Side-chain swaps in a nanobody against ferrous iron transport protein A

The target is ferrous iron transport protein A from Anaerococcus: MNLNQLEPGESARILGFSDDFSMKRRLQDLGFVRGIDIKCLFKSPMKDPKAYLIMKTIIAIRNKDARGVLIKKEDKL

The starting nanobody, numbered sequentially along its chain: QVQLVESGGGSVQAGGSLRLSCVASGDISSVNFYGWFRQAPGKEREGVAALTASGRAGYYADSVKGRFTVSLDNAKNTVYLQMNSLKPEDTALYYCAAIWPLNMGMINDNQDAYWGQGTQVTVSA

The predicted pose of the binder on its target:
């Protein structure tokens, strides 16, 4: 499952990145590491990008780049 | 280039109200989201509230939900944070931010700061 599949209000845990994901280092520097929780907050008016909450900060990620982030959706959330 | 100028901070007693303003200027037509962040001494910066560039509120931190309201005046390109029922734990330096997608090759066109200098809010007991 990838981060772009996370809908507003849903939470997930980061598993890693796709093999050829060019944004990997940028995201790792921002705290995108295995086991960190992320929440999808809302979509921009054009539905791309989406806003996410990670480590108490708010970031925007384009839908195409979010596909490169592998996640496990949290069952209880 | 985007410039953000925060104002409206100050000192207030617990239970009081303040309204923060953030005037956005420059190349703002492509901004996706606006947000408010805060940082208290010795603590990490945290997101407080966010809205779409069309003015629809999309996020409030649990610690401020029901007390703070974020809004946008499109005619003035000004983002507001109305803070009611203030508590001493709301004391922090408050930052406005223009939020863009993370970019692989040109991070925000080499802009390091899409947030202003901050405005201090101090809430006394």
């Amino acid at each position: 499952m990838n981060l772009n599949q996370l809908e507003p209000g849903e939470s997930a845990r980061i598993l890693g990145f796709s093999d050829d994901f060019s944004m990997k280092r940028r995201l790792q520097d921002l705290g995108f590491v295995r086991g960190i929780d992320i929440k999808c907050l809302f979509k921009s008016p054009m539905k791309d990008p989406k806003a996410y909450l990670i480590m108490k900060t708010i970031i925007a990620i384009r839908n195409k780049d979010a596909r490169g982030v592998l996640i496990k959706k949290e069952d209880k959330l | 280039q985007v410039q953000l100028v925060e104002s409206g901070g100050g000192s207030v007693q617990a239970g009081g109200s303040l309204r923060l303003s953030c005037v956005a200027s420059g190349d703002i037509s492509s901004v996706n989201f606006y947000g408010w962040f805060r940082q208290a001494p010795g603590k990490e910066r945290e997101g407080v509230a966010a809205l779409t560039a069309s003015g629809r509120a999309g996020y409030y931190a649990d610690s401020v939900k029901g007390r703070f309201t974020v809004s946008l005046d499109n005619a003035k390109n000004t983002v507001y944070l109305q803070m009611n029922s203030l508590k001493p734990e709301d004391t922090a330096l408050y930052y406005c931010a223009a939020i863009w997608p993370l970019n692989m090759g040109m991070i925000n066109d080499n802009q390091d700061a899409y947030w202003g200098q901050g405005t201090q809010v101090t809430v006394s007991a």

All structures and binding effects described here are computed predictions, and none has been measured.

Q: With the starting nanobody as the template, what comes of swapping Leu102 to Trp and Ile107 to Thr in its CDR3 loop?

A: Predicted binding is unchanged, so the template stays. Leu102 lies against the target's Met23 and Leu30 and forms a backbone hydrogen bond with its Ala60. Trp102 holds no stable contact, and Thr107 only grazes target Arg26. The contacts leave the tolerance unexplained.

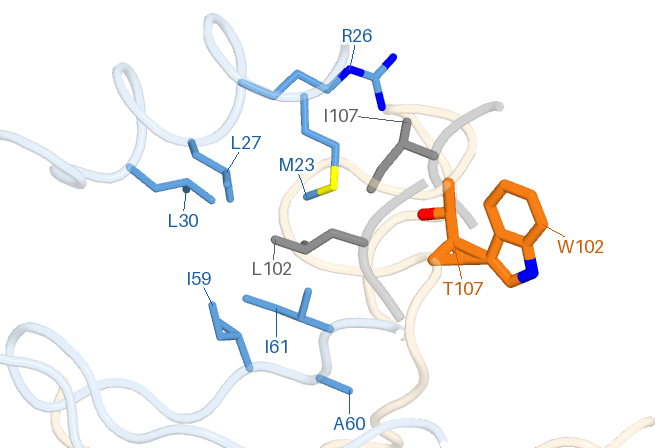
Leu102 to Trp and Ile107 to Thr, with old side chains gray, new ones orange, and target residues including Met23, Arg26 and Leu30 blue. Dashes in these pictures mark polar contacts in a single prediction; the description keeps to bonds found in a majority of the models.

Q: And Leu102 to Trp alone?

A: It is predicted to be harmless, with no gain to keep. Trp102 trades the leucine's contacts for a brush with target Arg26, and binder Tyr59 leaves target Phe42.

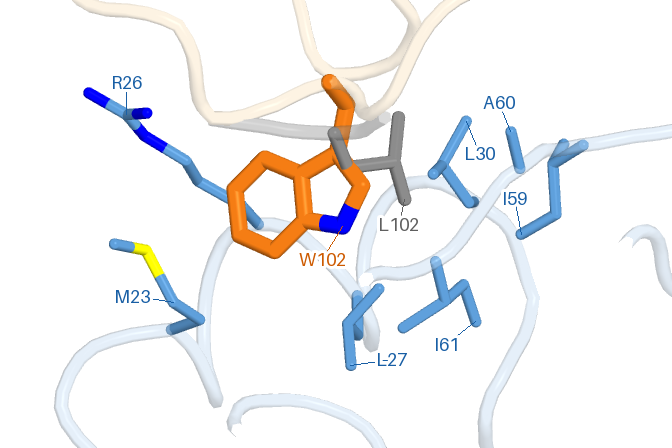
Leu102 to Trp, with target Met23, Arg26, Leu30 and Ala60.

Q: What does Met104 to Arg do, further along CDR3?

A: It is expected neither to help nor to hurt, and is dropped. Both long side chains rest on the target's Ser22 and Met23. Arginine adds a hydrogen bond to the Ser22 backbone, which may merely replace one with water.

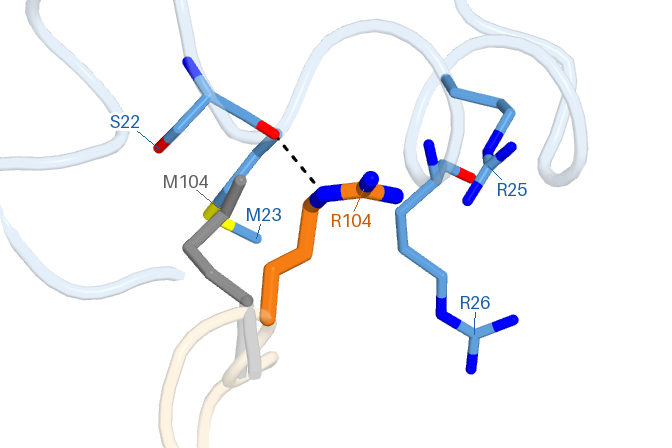
Met104 to Arg, with target Ser22 and Met23.

Q: How do Asn32 to Ser and Phe33 to Tyr fare in CDR1?

A: They are predicted to impair binding and are discarded. The shorter Ser32 hardly reaches target Pro49, where asparagine rested. Tyr33 keeps much of the ring's packing, including target Phe42 and Ala60, and hydrogen bonds to the target backbone at Ser44 and Pro49, but loses Lys43. Burying a hydroxyl may cost more than it earns, though either swap could be responsible.

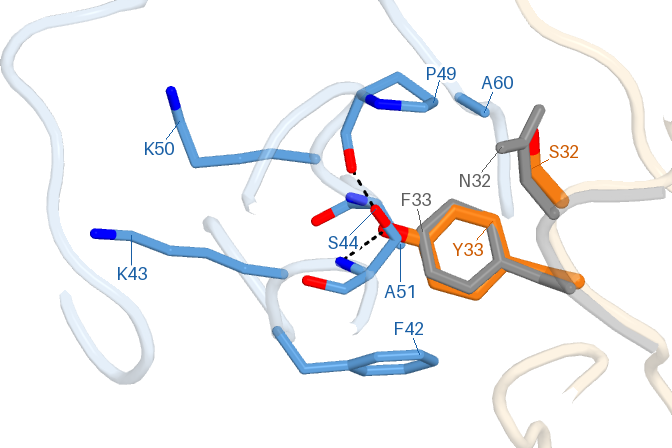
Asn32 to Ser and Phe33 to Tyr, with target Phe42, Ser44 and Pro49.

Q: What about Ile99 to Thr in CDR3?

A: Predicted binding is greatly reduced, so Ile99 stays. It covers Ile58, Ile59 and Ala60 on a target strand, whereas the variant cannot be placed reliably. That hydrophobic stretch probably suits a smaller, polar side chain poorly.

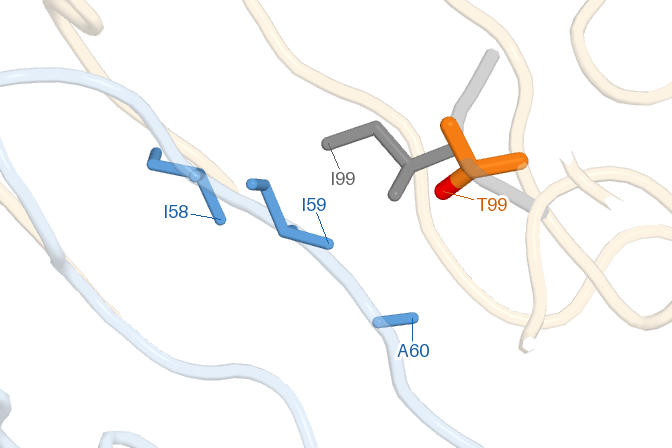
Ile99 to Thr, with target Ile58, Ile59 and Ala60.

Q: Suppose a step combines Gly58 to Thr in CDR2 with Ala113 to Tyr in CDR3?

A: Predicted binding is unchanged, as is the template. Tyr113 reaches the backbone of target Ile58 with a hydrogen bond, where alanine had no lasting contact. Binder Ala57 replaces Ala50 against target Phe42, and binder Thr52 leaves target Pro45. Gains and losses may cancel.

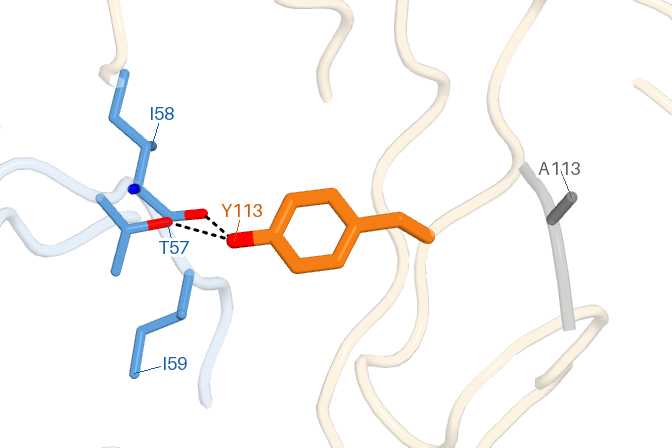
Ala113 to Tyr near target Thr57, Ile58 and Ile59, with the old binder overlaid on the new pose.

Q: How does Leu102 to Tyr compare with the template?

A: The swap is predicted to be harmless but is not adopted. Tyrosine preserves the backbone bond to target Ala60 and the contact with Leu30, while exchanging Met23 for Ile59, apparently an even trade of nonpolar surfaces.

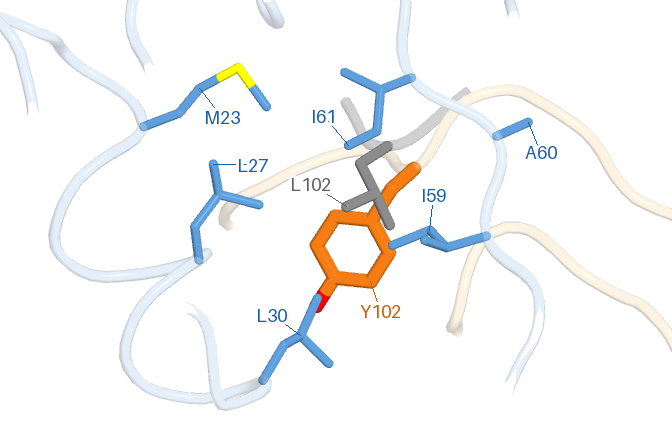
Leu102 to Tyr, with target Met23, Leu30, Ile59 and Ala60.

Q: Does Ile107 to Thr matter by itself?

A: No effect on binding is predicted, and the template stands. Neither side chain stays in contact with the target, which plausibly explains the indifference.

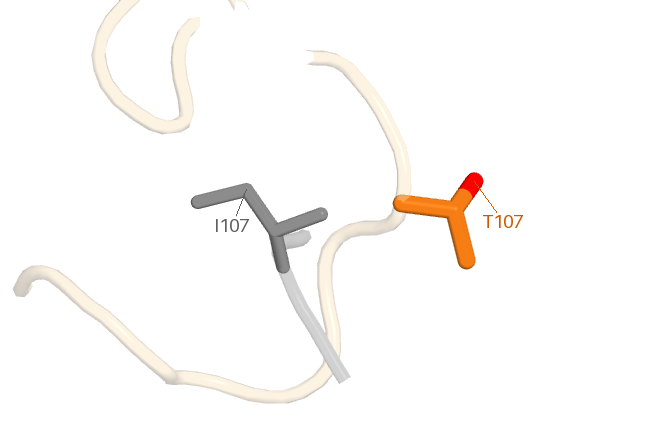
Ile107 to Thr, with the old binder overlaid on the new pose and no target residue near enough to draw.

Q: What follows from Asp112 to Ile in CDR3?

A: It is predicted to improve binding, and this design becomes the template. Aspartate had no regular partner, but isoleucine settles against the target's Leu30 and Ile59, a greasy patch likely to prefer hydrocarbon to charge. Binder Asn103 also gains target Met23 and a hydrogen bond to Arg26, and binder Met104 meets target Arg62, although Tyr59 slips off target Phe42.

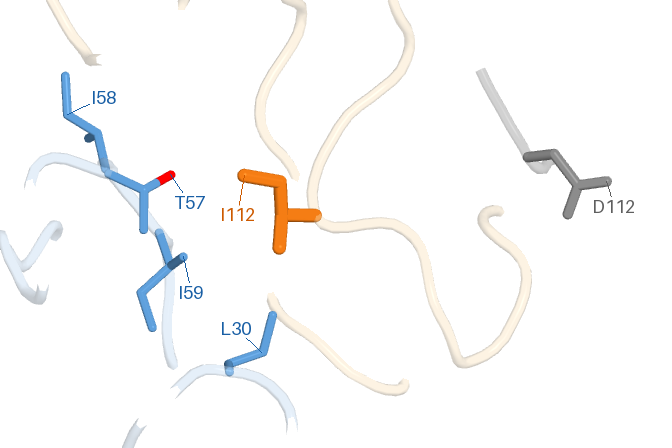
Asp112 to Ile near target Leu30 and Ile59, with the old binder overlaid on the new pose.

Q: On this template, what does Gly58 to Thr do alone?

A: It is expected to help, and joins Ile112 in the template. Thr58 itself only skims target Phe42. Binder Ala57 again displaces Ala50 there, and Ile99 gains target Ile59, while Thr52 loses target Pro45 and Asn103 its bond to target Arg26. Replacing a flexible glycine may reshape CDR2, making the benefit indirect.

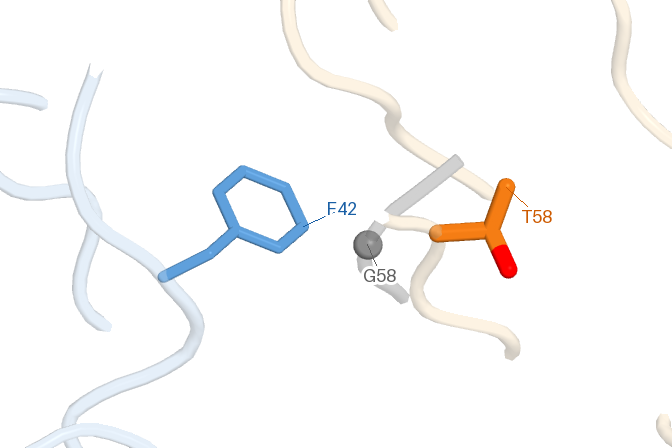
Gly58 to Thr, with target Phe42.

Q: What happens with Asn103 to Gly in CDR3?

A: Predicted binding holds level, and Asn103 remains. In this template it lies on target Met23 and hydrogen bonds to Asp65, whereas glycine just brushes Met23 and Arg62. Those asparagine contacts seem dispensable.

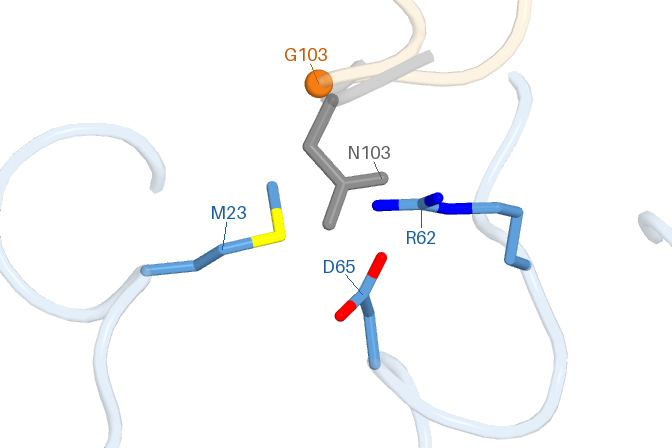
Asn103 to Gly, with target Met23, Arg62 and Asp65.

Q: And Thr58 to Glu together with Leu102 to Lys?

A: This step is expected to hurt badly and is rejected. No reliable bound arrangement emerges. Both swaps put charge where the template faces nonpolar target residues, Phe42 for Thr58 and Met23 and Leu30 for Leu102, so either could be at fault.

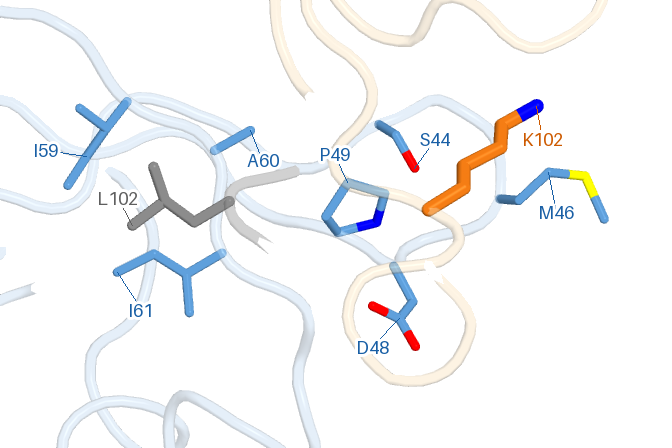
Leu102 to Lys, with the variant overlaid on the earlier pose and target Pro49, Ile59 and Ala60 among the residues drawn.

Q: What is the effect of Pro101 to Ala in CDR3?

A: Predicted binding is sharply reduced, so proline stays. Alanine still meets the target's Pro49 and Arg62 and adds Ala60. Elsewhere, however, binder Asn32, Ile99 and Asn103 lose target Ser44, Ala60 and Met23, respectively. Proline's rigid ring probably holds the loop in a shape that other contacts depend on.

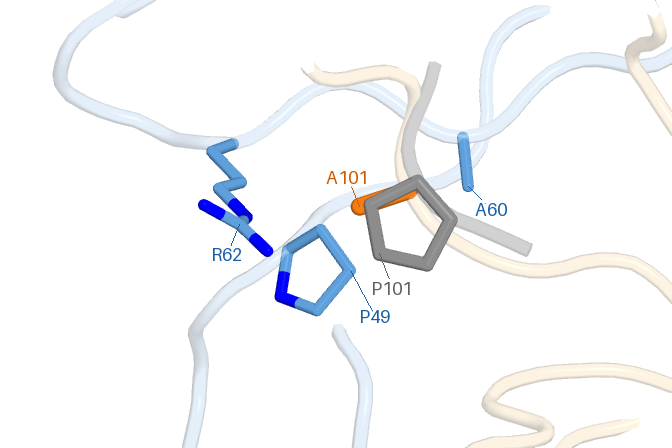
Pro101 to Ala, with target Pro49, Ala60 and Arg62.

Q: What if Leu102 to Trp comes with Asp109 to Tyr, also in CDR3?

A: The pair is predicted to be harmful and is left behind. Trp102 keeps the leucine's contacts and spreads onto the target's Phe21, Arg26, Leu27, Ile59 and Asp65, while Tyr109 leans on Arg26, which aspartate scarcely reached. These gains do not explain the decline, and show that wider contact need not improve a prediction.

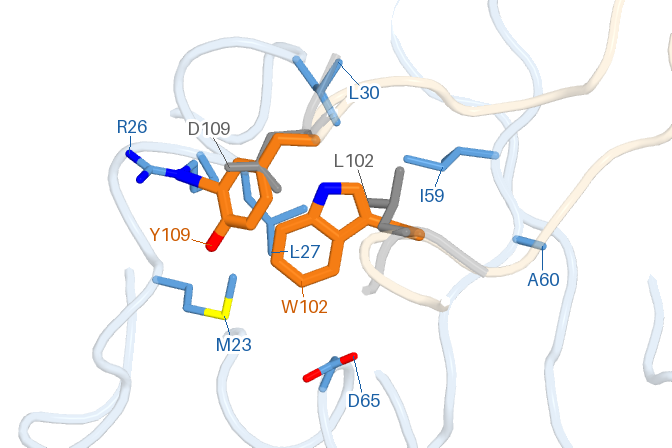
Leu102 to Trp and Asp109 to Tyr, with target Met23, Arg26, Leu27 and Leu30.

Q: Where does Met104 to Asn lead?

A: Predicted binding is unchanged, and the swap is set aside. Methionine's packing against target Arg62 gives way to faint contact with Ser22, Met23 and Arg26, suggesting that it contributes little.

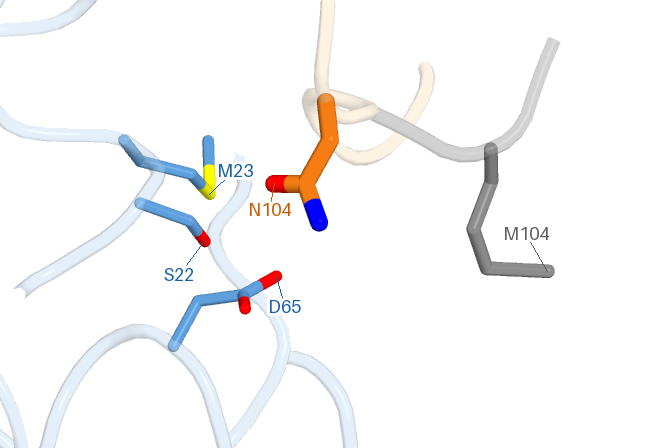
Met104 to Asn near target Ser22, Met23 and Asp65, with the old binder overlaid on the new pose.

Q: How about Leu51 to Trp in CDR2?

A: It is predicted to impair binding, so Leu51 is retained. Both residues make only glancing contact with target Phe42, which offers no explanation. The bulky ring might disturb the nanobody's own packing.

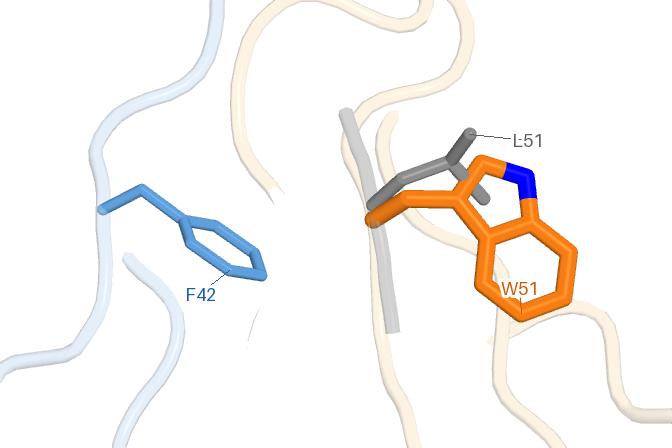
Leu51 to Trp, with target Phe42.

Q: In the same loop, what do Thr52 to Ser and Tyr59 to Trp bring?

A: They are expected to hurt greatly, and neither is kept. Ser52 still rests on target Phe42, and Trp59 adds Phe42 to the tyrosine's target partners Leu41, Leu53 and Ile58. The contacts neither account for the loss nor single out a swap.

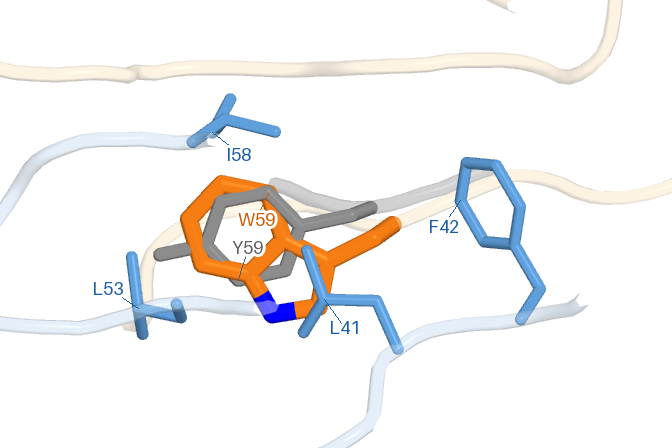
Tyr59 to Trp, with target Leu41, Phe42, Leu53 and Ile58.

Q: What results from Met104 to Glu with Ile107 to Thr?

A: Predicted binding is improved, and both enter the template. Glu104 stays against target Arg62 and adds a salt bridge that methionine cannot form, while position 107 still has no settled partner. The charge pairing is the likelier cause, since Thr107 alone was neutral earlier, but Glu104 is not tested separately.

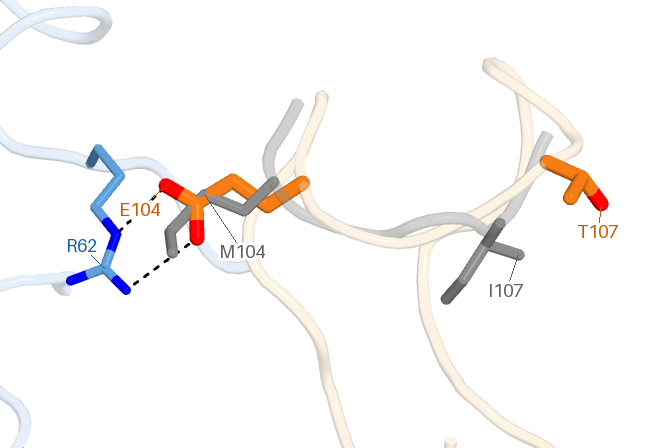
Met104 to Glu and Ile107 to Thr, with target Arg62.

Q: How does the template respond to Asn32 to Ala and Ile112 to Leu?

A: The step is predicted to be very harmful and is not carried forward. Ala32 keeps target Pro49 but loses Ser44, and Leu112 keeps target Leu30 but loses Ile59. Binder Phe33 also parts from target Lys43 and Ser44, and Ile99 from target Ile59. Both the shortened side chain and the altered branching may loosen the fit, in unknown shares.

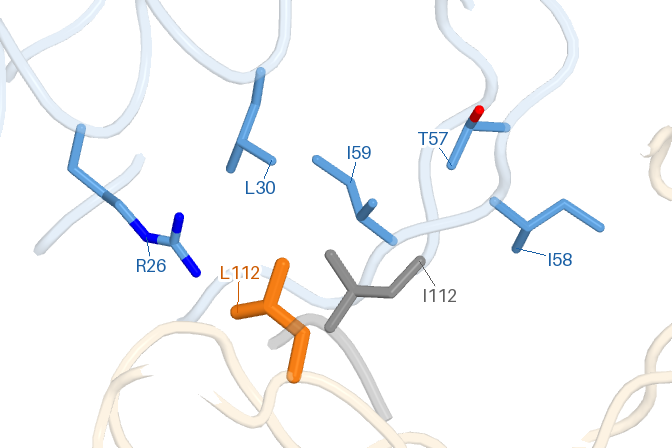
Ile112 to Leu, with target Leu30, Ile58 and Ile59.

The best design overall carries Gly58 to Thr, Met104 to Glu, Ile107 to Thr and Asp112 to Ile. Its predicted binding is greatly improved over the start, and its interface is modelled with confidence.

Its sequence is: QVQLVESGGGSVQAGGSLRLSCVASGDISSVNFYGWFRQAPGKEREGVAALTASGRATYYADSVKGRFTVSLDNAKNTVYLQMNSLKPEDTALYYCAAIWPLNEGMTNDNQIAYWGQGTQVTVSA

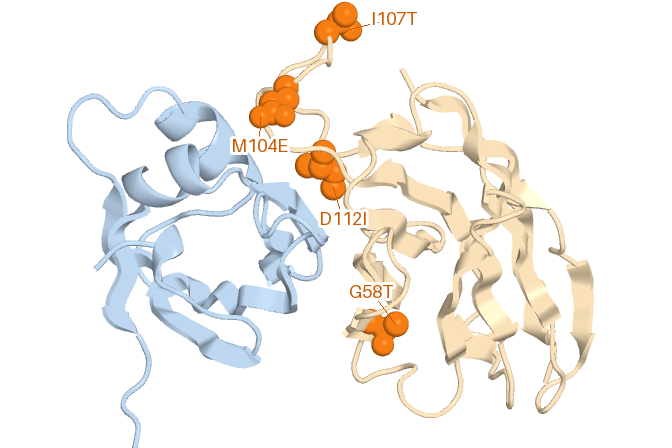
The final complex, with the target pale blue, the binder pale orange and side chains that differ from the start as orange spheres.

What, then, does this target want? The predictions favor hydrophobic cover for its Ile58 to Ala60 strand and nearby Leu30, supplied by binder Ile99 and Ile112, with Pro101 probably setting the loop's shape. Binder Leu102 adds packing and a backbone bond to target Ala60, and aromatic swaps there are tolerated singly without gain. Beside this nonpolar core, the favored design places an acidic Glu104 opposite target Arg62. Binder positions 103 and 107 appear forgiving.

Around the target's Phe42 and Pro49, the predictions favor keeping the binder's aromatic Phe33 and Tyr59 and polar Asn32 and Thr52, although these are changed only in pairs, and they prefer threonine to glycine at binder position 58. They argue against threonine at 99, alanine at 101, tryptophan at 51, and charges introduced together at 58 and 102. Extra bulk or an extra hydrogen bond is not enough by itself to improve predicted binding.